Designing a minibinder against Immunity protein 35

The binder covers a mixed surface on Immunity protein 35 of a polymorphic toxin system from Saccharothrix violaceirubra: an exposed strand, an arginine-bearing helix, and a loop of glycines and histidines. All structures and outcomes here are computed, not measured, and real binding may differ.

Target sequence: MTFDRKEYEEFVAAMIEDERPRMFAVLREYGECEDAEVVAWGFAWTGHATALLPGGNVLRSGSADRAARVLERGHHGPTRLVWMDHSA

Starting binder: MSEEEKYTLRIGIDEDGEPYLAVYDEEGEQLLRLTAEKEIAKIVEEFGDDDDLYLEINNEDHREKVQEIIEKFEKEGGKAEDLVDEIIELLN

A model of the two together, with the target as the first chain:
């Protein structure tokens, strides 16, 4: 079965949209609304996520939530998961 | 010379269903393995989603400190939770 050009372009666009990961950041917050910093940027698919850390380190986990919880350890401060939504 | 000098911290469930924590060097040789402990089971439950957690430790200074952390743990003992916290703190 072959596609015409328009059908093919629609097929590819749908495939990319179906496979697109969600982008996220992990914030560390200090005090009560005093300060924050981004400690990771990442992408999440169904069943796995990859977060890029300062210094070139990489954290791979089953979800963005797990990555945020891992990054809460060691620094003794709360983290917050922030999703980069597609609002357009 | 080697350009891929990373260590890997893995936390998960092995083939026998046992929770484990392990550190591997860039050649895949096991620097540390902890398993069959209640503390490891708790760490795996907090961090794993039935799949392994992987931390790739690519920073050269961090690899040196991970070796020091492991040596201290093997010499002095301690809680696996504290070992994990020390390693993760390097990554932030």
């Amino acid at each position: 079965m072959t596609f015409d050009r328009k059908e093919y372009e629609e097929f590819v666009a749908a495939m990319i949209e179906d496979e697109r990961p969600r982008m996220f950041a992990v914030l560390r917050e200090y005090g009560e609304c005093e300060d924050a910093e981004v400690v990771a940027w990442g992408f999440a698919w169904t069943g796995h996520a990859t977060a890029l850390l300062p210094g070139g380190n990489v954290l791979r986990s089953g979800s963005a939530d797990r990555a945020a919880r891992v990054l809460e350890r060691g620094h003794h401060g709360p983290t917050r998961l922030v999703w980069m939504d597609h609002s357009a | 010379m080697s350009e891929e000098e990373k260590y890997t911290l893995r936390i998960g469930i092995d083939e026998d269903g046992e929770p484990y924590l392990a550190v591997y060097d860039e050649e895949g040789e096991q620097l540390l393995r902890l398993t069959a402990e209640k503390e490891i089971a708790k760490i795996v439950e907090e961090f794993g989603d039935d799949d392994d957690l992987y931390l790739e430790i690519n920073n050269e200074d961090h690899r040196e400190k991970v070796q020091e952390i492991i040596e201290k743990f093997e010499k002095e003992g301690g809680k696996a939770e504290d070992l994990v916290d020390e390693i993760i703190e390097l990554l932030n």

Each round mutates the running best, initially the starting binder, and is compared with it.

1. True or false: Y54F raises predicted affinity. Result: False; it stays level. Binder residue 54, in strand 4, bonds backbone to backbone with target Arg60, which needs no side-chain hydroxyl. Phenylalanine keeps that bond and adds packing against Arg60, but is not adopted.

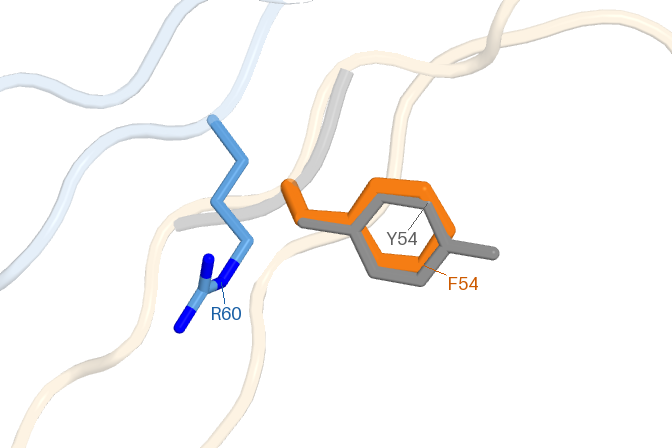
Y54F beside target Arg60, with the old side chain gray, the new one orange and target residues blue. In every panel, a dashed line is a polar contact in that particular model; the text counts only contacts that most of the models share.

2. Do F47Y, N59D, E81Q and D85E together tend to improve or spoil modelled binding? Result: Seemingly neither, so they are left behind. Tyrosine in helix 1 rests on target Val70 and Arg73 as phenylalanine did, and the binder's Asp59 keeps a backbone bond to target Asn57. Positions 81 and 85 in helix 3 lose their salt bridges to Arg73, which suggests these are not indispensable.

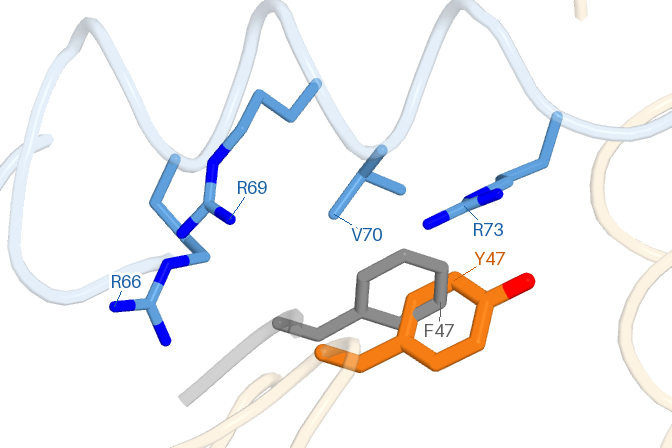
F47Y with target Arg66, Arg69, Val70 and Arg73.

3. How do E27K, Q30E, T35P and E89S rate as a set? Result: Most likely neutral for predicted binding, and not kept. The first three make no lasting target contact before or after. Serine at 89, in helix 3, trades packing on target His75 for hydrogen bonds to His76, with no net gain for the set.

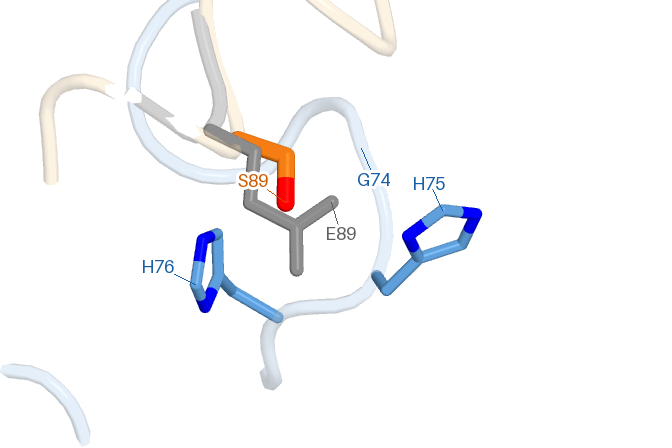
E89S with target Gly74, His75 and His76.

4. What happens when the binder carries E45Q, D49N, E56W and E89P? Result: Predicted binding deteriorates, and the set is discarded. Binder positions 49 and 56 lose salt bridges to target Arg66 and Arg60, although tryptophan lies against Arg60. Proline, a poor fit for most helices, only grazes the target's histidine loop, and binder Asp85 and Ile88 stop packing on Arg73. No single mutation can be blamed.

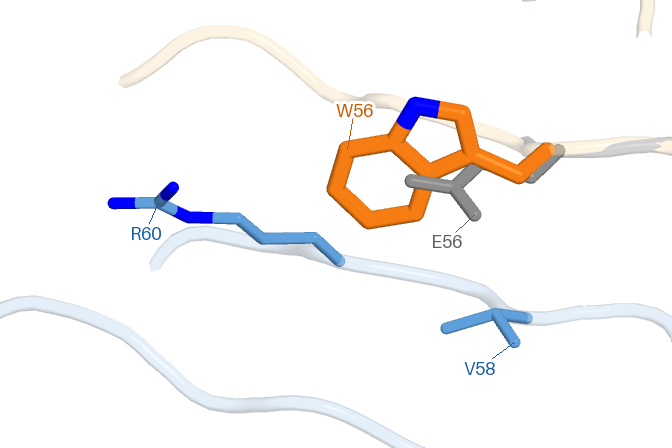
E56W with target Val58 and Arg60.

5. Will E45D, D49Y, Y54E and E56A let the binder engage more strongly in the model? Result: No, about as strongly, so the running best stands. The salt bridges to target Arg66 and Arg60 vanish here too, so their loss need not be costly. Binder Glu54 and Ala56 preserve the backbone pairing with target Arg60 and Val58, which may matter more.

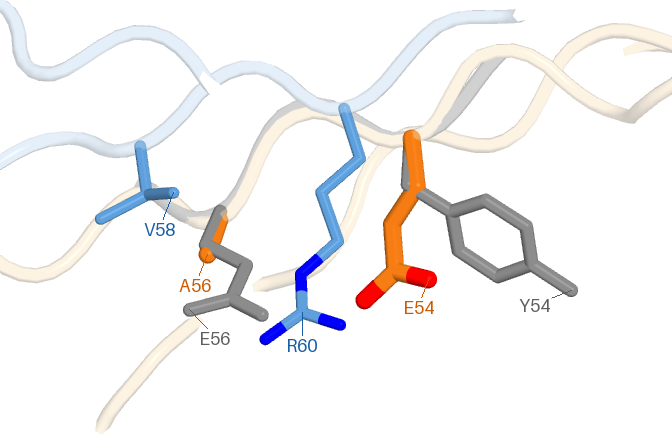
Y54E and E56A with target Val58 and Arg60.

6. Would L55M hurt the binder's predicted grip? Result: Yes, it weakens it, and leucine stays. Both side chains reach from strand 4 to target Leu59, but with methionine, binder Ile88 loses its contact with target Arg73. Leucine's shape may seat the binder better than a longer, more flexible chain.

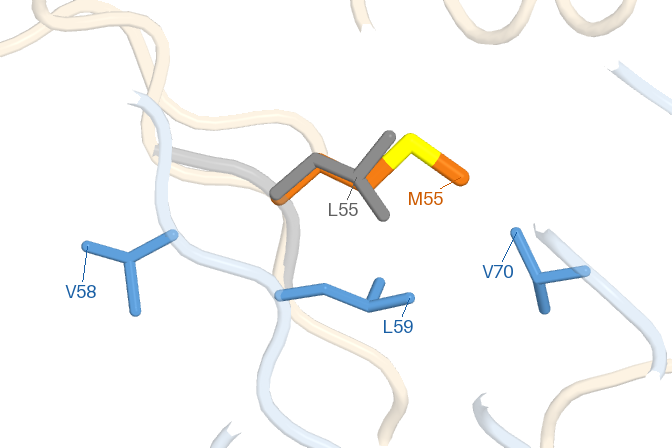
L55M with target Val58, Leu59 and Val70.

7. True or false: H62N boosts computed affinity. Result: False; it goes down, and histidine is retained. From helix 2, binder His62 hydrogen-bonds to target Asn57. Asparagine hardly reaches that partner, probably because it is shorter, and binder Asp85 also stops packing on target Arg73.

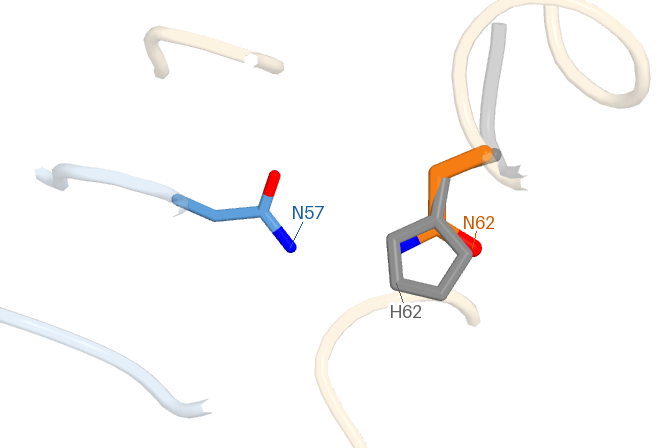
H62N beside target Asn57.

8. Does D51T tend to help or harm predicted binding? Result: Apparently neither, and it is not taken up. This binder loop residue goes from brushing target Gly47 to resting on Gly62. The binder's tail gains contacts with target Leu71 and Gly74 while its Asp85 loses packing on Arg73, perhaps an even exchange.

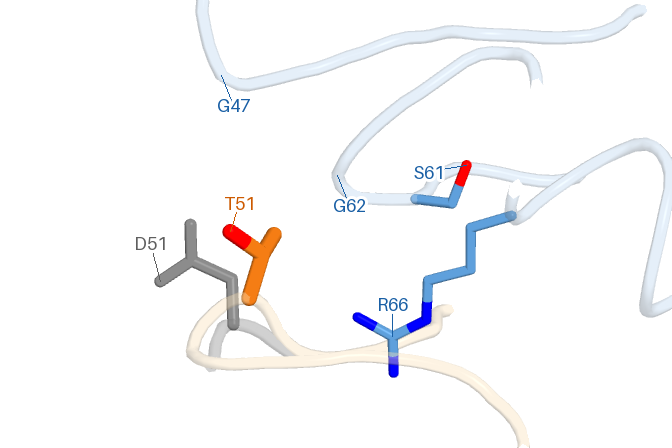
D51T with target Gly47, Ser61, Gly62 and Arg66.

9. How does E89D rate as a modification? Result: Most likely beneficial for predicted binding, and it becomes the running best. Glutamate simply lay against target Gly74 and His75. Aspartate hydrogen-bonds to the His75 backbone and to both His75 and His76, while binder Asp85 and Asn92 gain bonds to the backbone of target Gly74 and Leu71. The shorter side chain seems to put the same charge where the loop can bond to it.

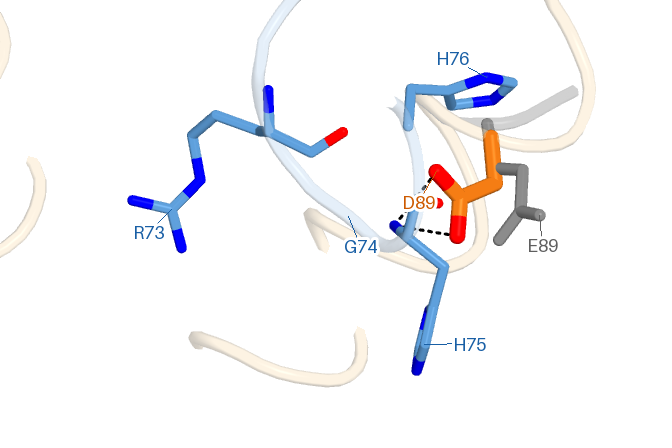
E89D with target Arg73, Gly74, His75 and His76.

10. What happens when the binder carries F47L? Result: Modelled binding probably stays level, and phenylalanine remains. Leucine still covers target Val70 and Arg73, though backbone bonds are lost between binder residue 47 and target Arg66, and between binder Asp85 and target Gly74. This patch appears to accept hydrophobic bulk without a ring.

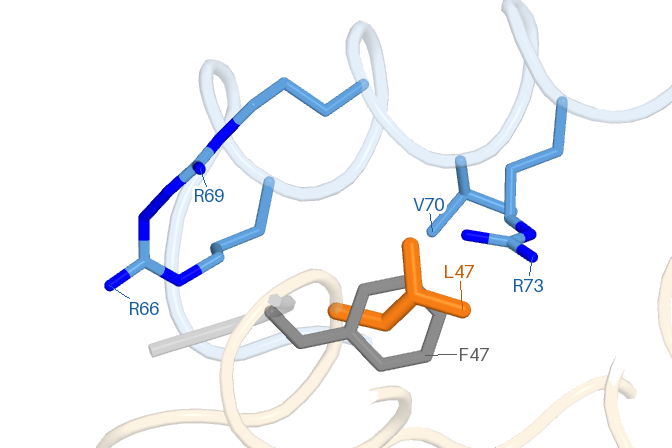
F47L with target Arg66, Arg69, Val70 and Arg73.

11. Will L53K, L55V, E81W and N92D make predicted binding stronger? Result: No, far weaker, and they are rejected. The model cannot place this binder reliably, so its new contacts are unknown. Previously, binder Leu53 and Leu55 lay against target Leu59, Glu81 paired with target Arg73, and Asn92 bonded to target Arg28 and Leu71. A lysine in the hydrophobic patch is a plausible culprit, but is not tested alone.

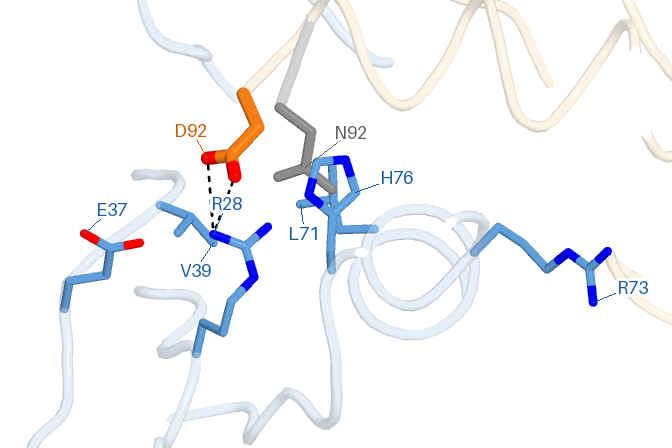
N92D with target Arg28, Glu37, Val39, Leu71, Arg73 and His76.

12. Would E46H, E56Q, D89E and L91A hurt the modelled grip? Result: Yes, they weaken it and are set aside. Binder positions 46 and 56 give up salt bridges to target Arg73 and Arg60, while Ala91 gains contact with target Asn57. Returning to glutamate at 89 erases the histidine bonds and undoes round 9, which probably explains part of the decline.

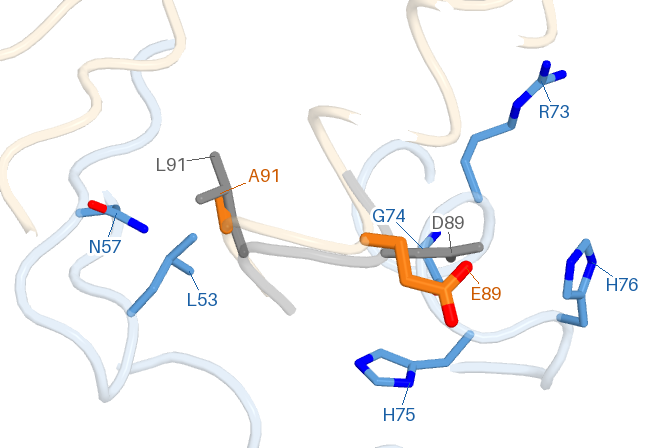
D89E and L91A with target Leu53, Asn57, Arg73, Gly74, His75 and His76.

13. True or false: E46D increases predicted affinity. Result: False; it falls, so glutamate stays. Binder Glu46 reaches from helix 1 to form a salt bridge with target Arg73. Aspartate has only a backbone bond to target Arg66 here. The charge is unchanged, so side-chain length seems to matter.

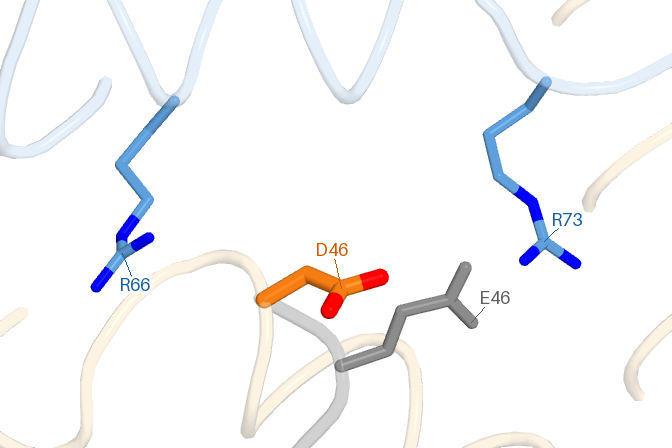
E46D with target Arg66 and Arg73.

14. Do E45K, D49G, L53V and N92Q tend to improve or spoil computed binding? Result: They improve it, and all four enter the running best. At the binder's tip, Gln92 keeps asparagine's bonds to target Arg28 and the Leu71 backbone, and adds packing on Leu71. Binder Lys45 makes no stable contact, Gly49 gives up the bridge to target Arg66, and Val53 keeps target Val70 but leaves Leu59 and Ser61. With so much lost, the contacts do not fully explain the gain, and the credit belongs to the set.

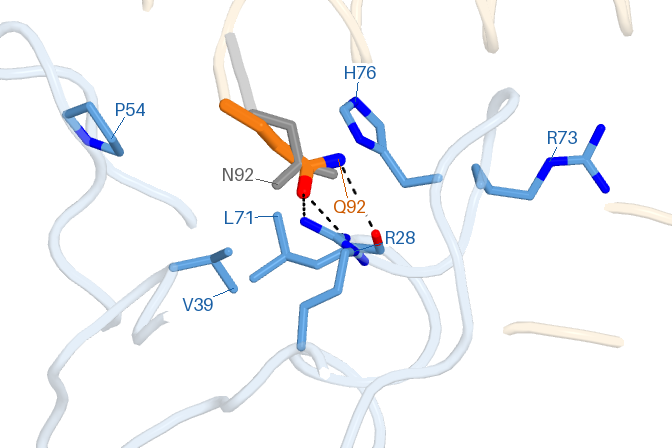
N92Q with target Arg28, Val39, Pro54, Leu71, Arg73 and His76.

15. How do E46D, Y54D, E56S and Q92K rate together? Result: Very harmful to predicted binding, and not kept. Lysine loses all of binder Gln92's contacts, perhaps repelled by target Arg28. Strand pairing survives, though binder Ser56 replaces the salt bridge to target Arg60 with a hydrogen bond. Binder Asp46 does bridge to target Arg73 this time, so that bridge alone does not secure a good outcome.

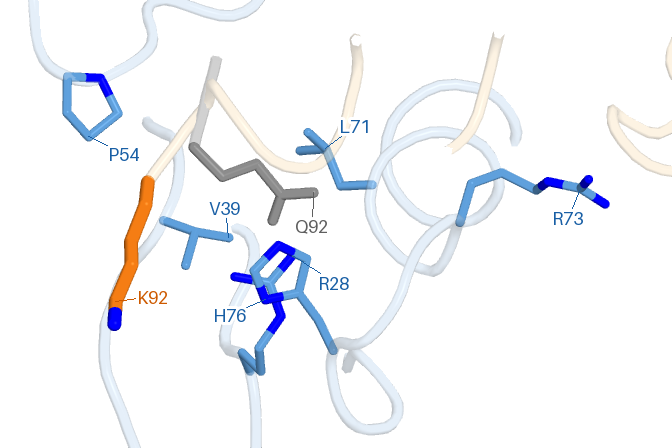
Q92K with target Arg28, Val39, Pro54, Leu71, Arg73 and His76.

16. What happens when F47L is made in the current running best? Result: Predicted binding probably holds steady, and phenylalanine is kept. Leucine preserves both the packing on target Val70 and Arg73 and the backbone bond to Arg66, again suggesting that the ring is optional.

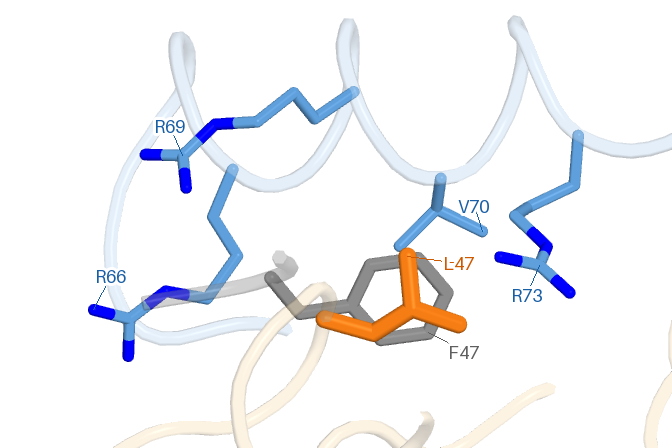
F47L with target Arg66, Arg69, Val70 and Arg73.

17. Will F47K, L55T, I57V and N59R strengthen modelled binding? Result: No, it becomes much weaker, and they are dropped. No dependable bound arrangement emerges. Polar side chains replace the binder's hydrophobic partners for target Val70 and Leu59, and arginine replaces the loop asparagine that bonded to the backbone of target Gly55. Any of these could contribute.

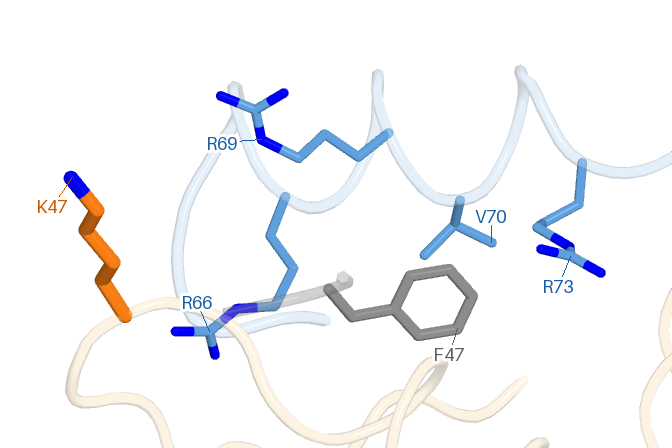
F47K, laid onto the earlier design's pose, with target Arg66, Arg69, Val70 and Arg73.

The best design overall comes from round 14 and carries E45K, D49G, L53V, E89D and N92Q. It is predicted to bind far better than the start, with a confidently modelled interface.

Final binder: MSEEEKYTLRIGIDEDGEPYLAVYDEEGEQLLRLTAEKEIAKIVKEFGGDDDVYLEINNEDHREKVQEIIEKFEKEGGKAEDLVDEIIDLLQ

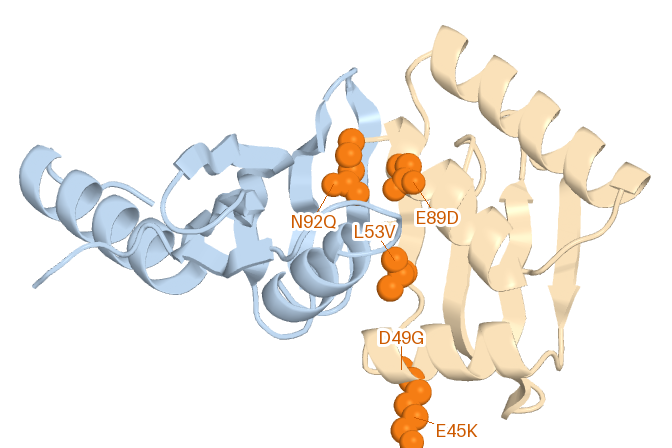
The final complex, with the target pale blue, the binder pale orange and side chains that differ from the start as orange spheres.

The predictions favor a binder whose residues 54 and 56 pair through their backbones with target Arg60 and Val58, allowing some freedom in their side chains. They favor hydrophobic cover for target Leu59 and Val70: leucine at binder position 55, valine or leucine at 53, and phenylalanine, leucine or tyrosine at 47. Among the binder's polar residues, they favor Glu46 facing target Arg73, His62 facing Asn57, Asp89 bonding to His75 and His76, and a neutral amide at 92 meeting Arg28 and Leu71. The salt bridges from binder positions 49, 56, 81 and 85 look more negotiable.

The predictions argue against shortening binder residue 46, lengthening Asp89, or using methionine at 55 or asparagine at 62. Lysine at 47, 53 or 92 also looks risky, though each appears only alongside other mutations.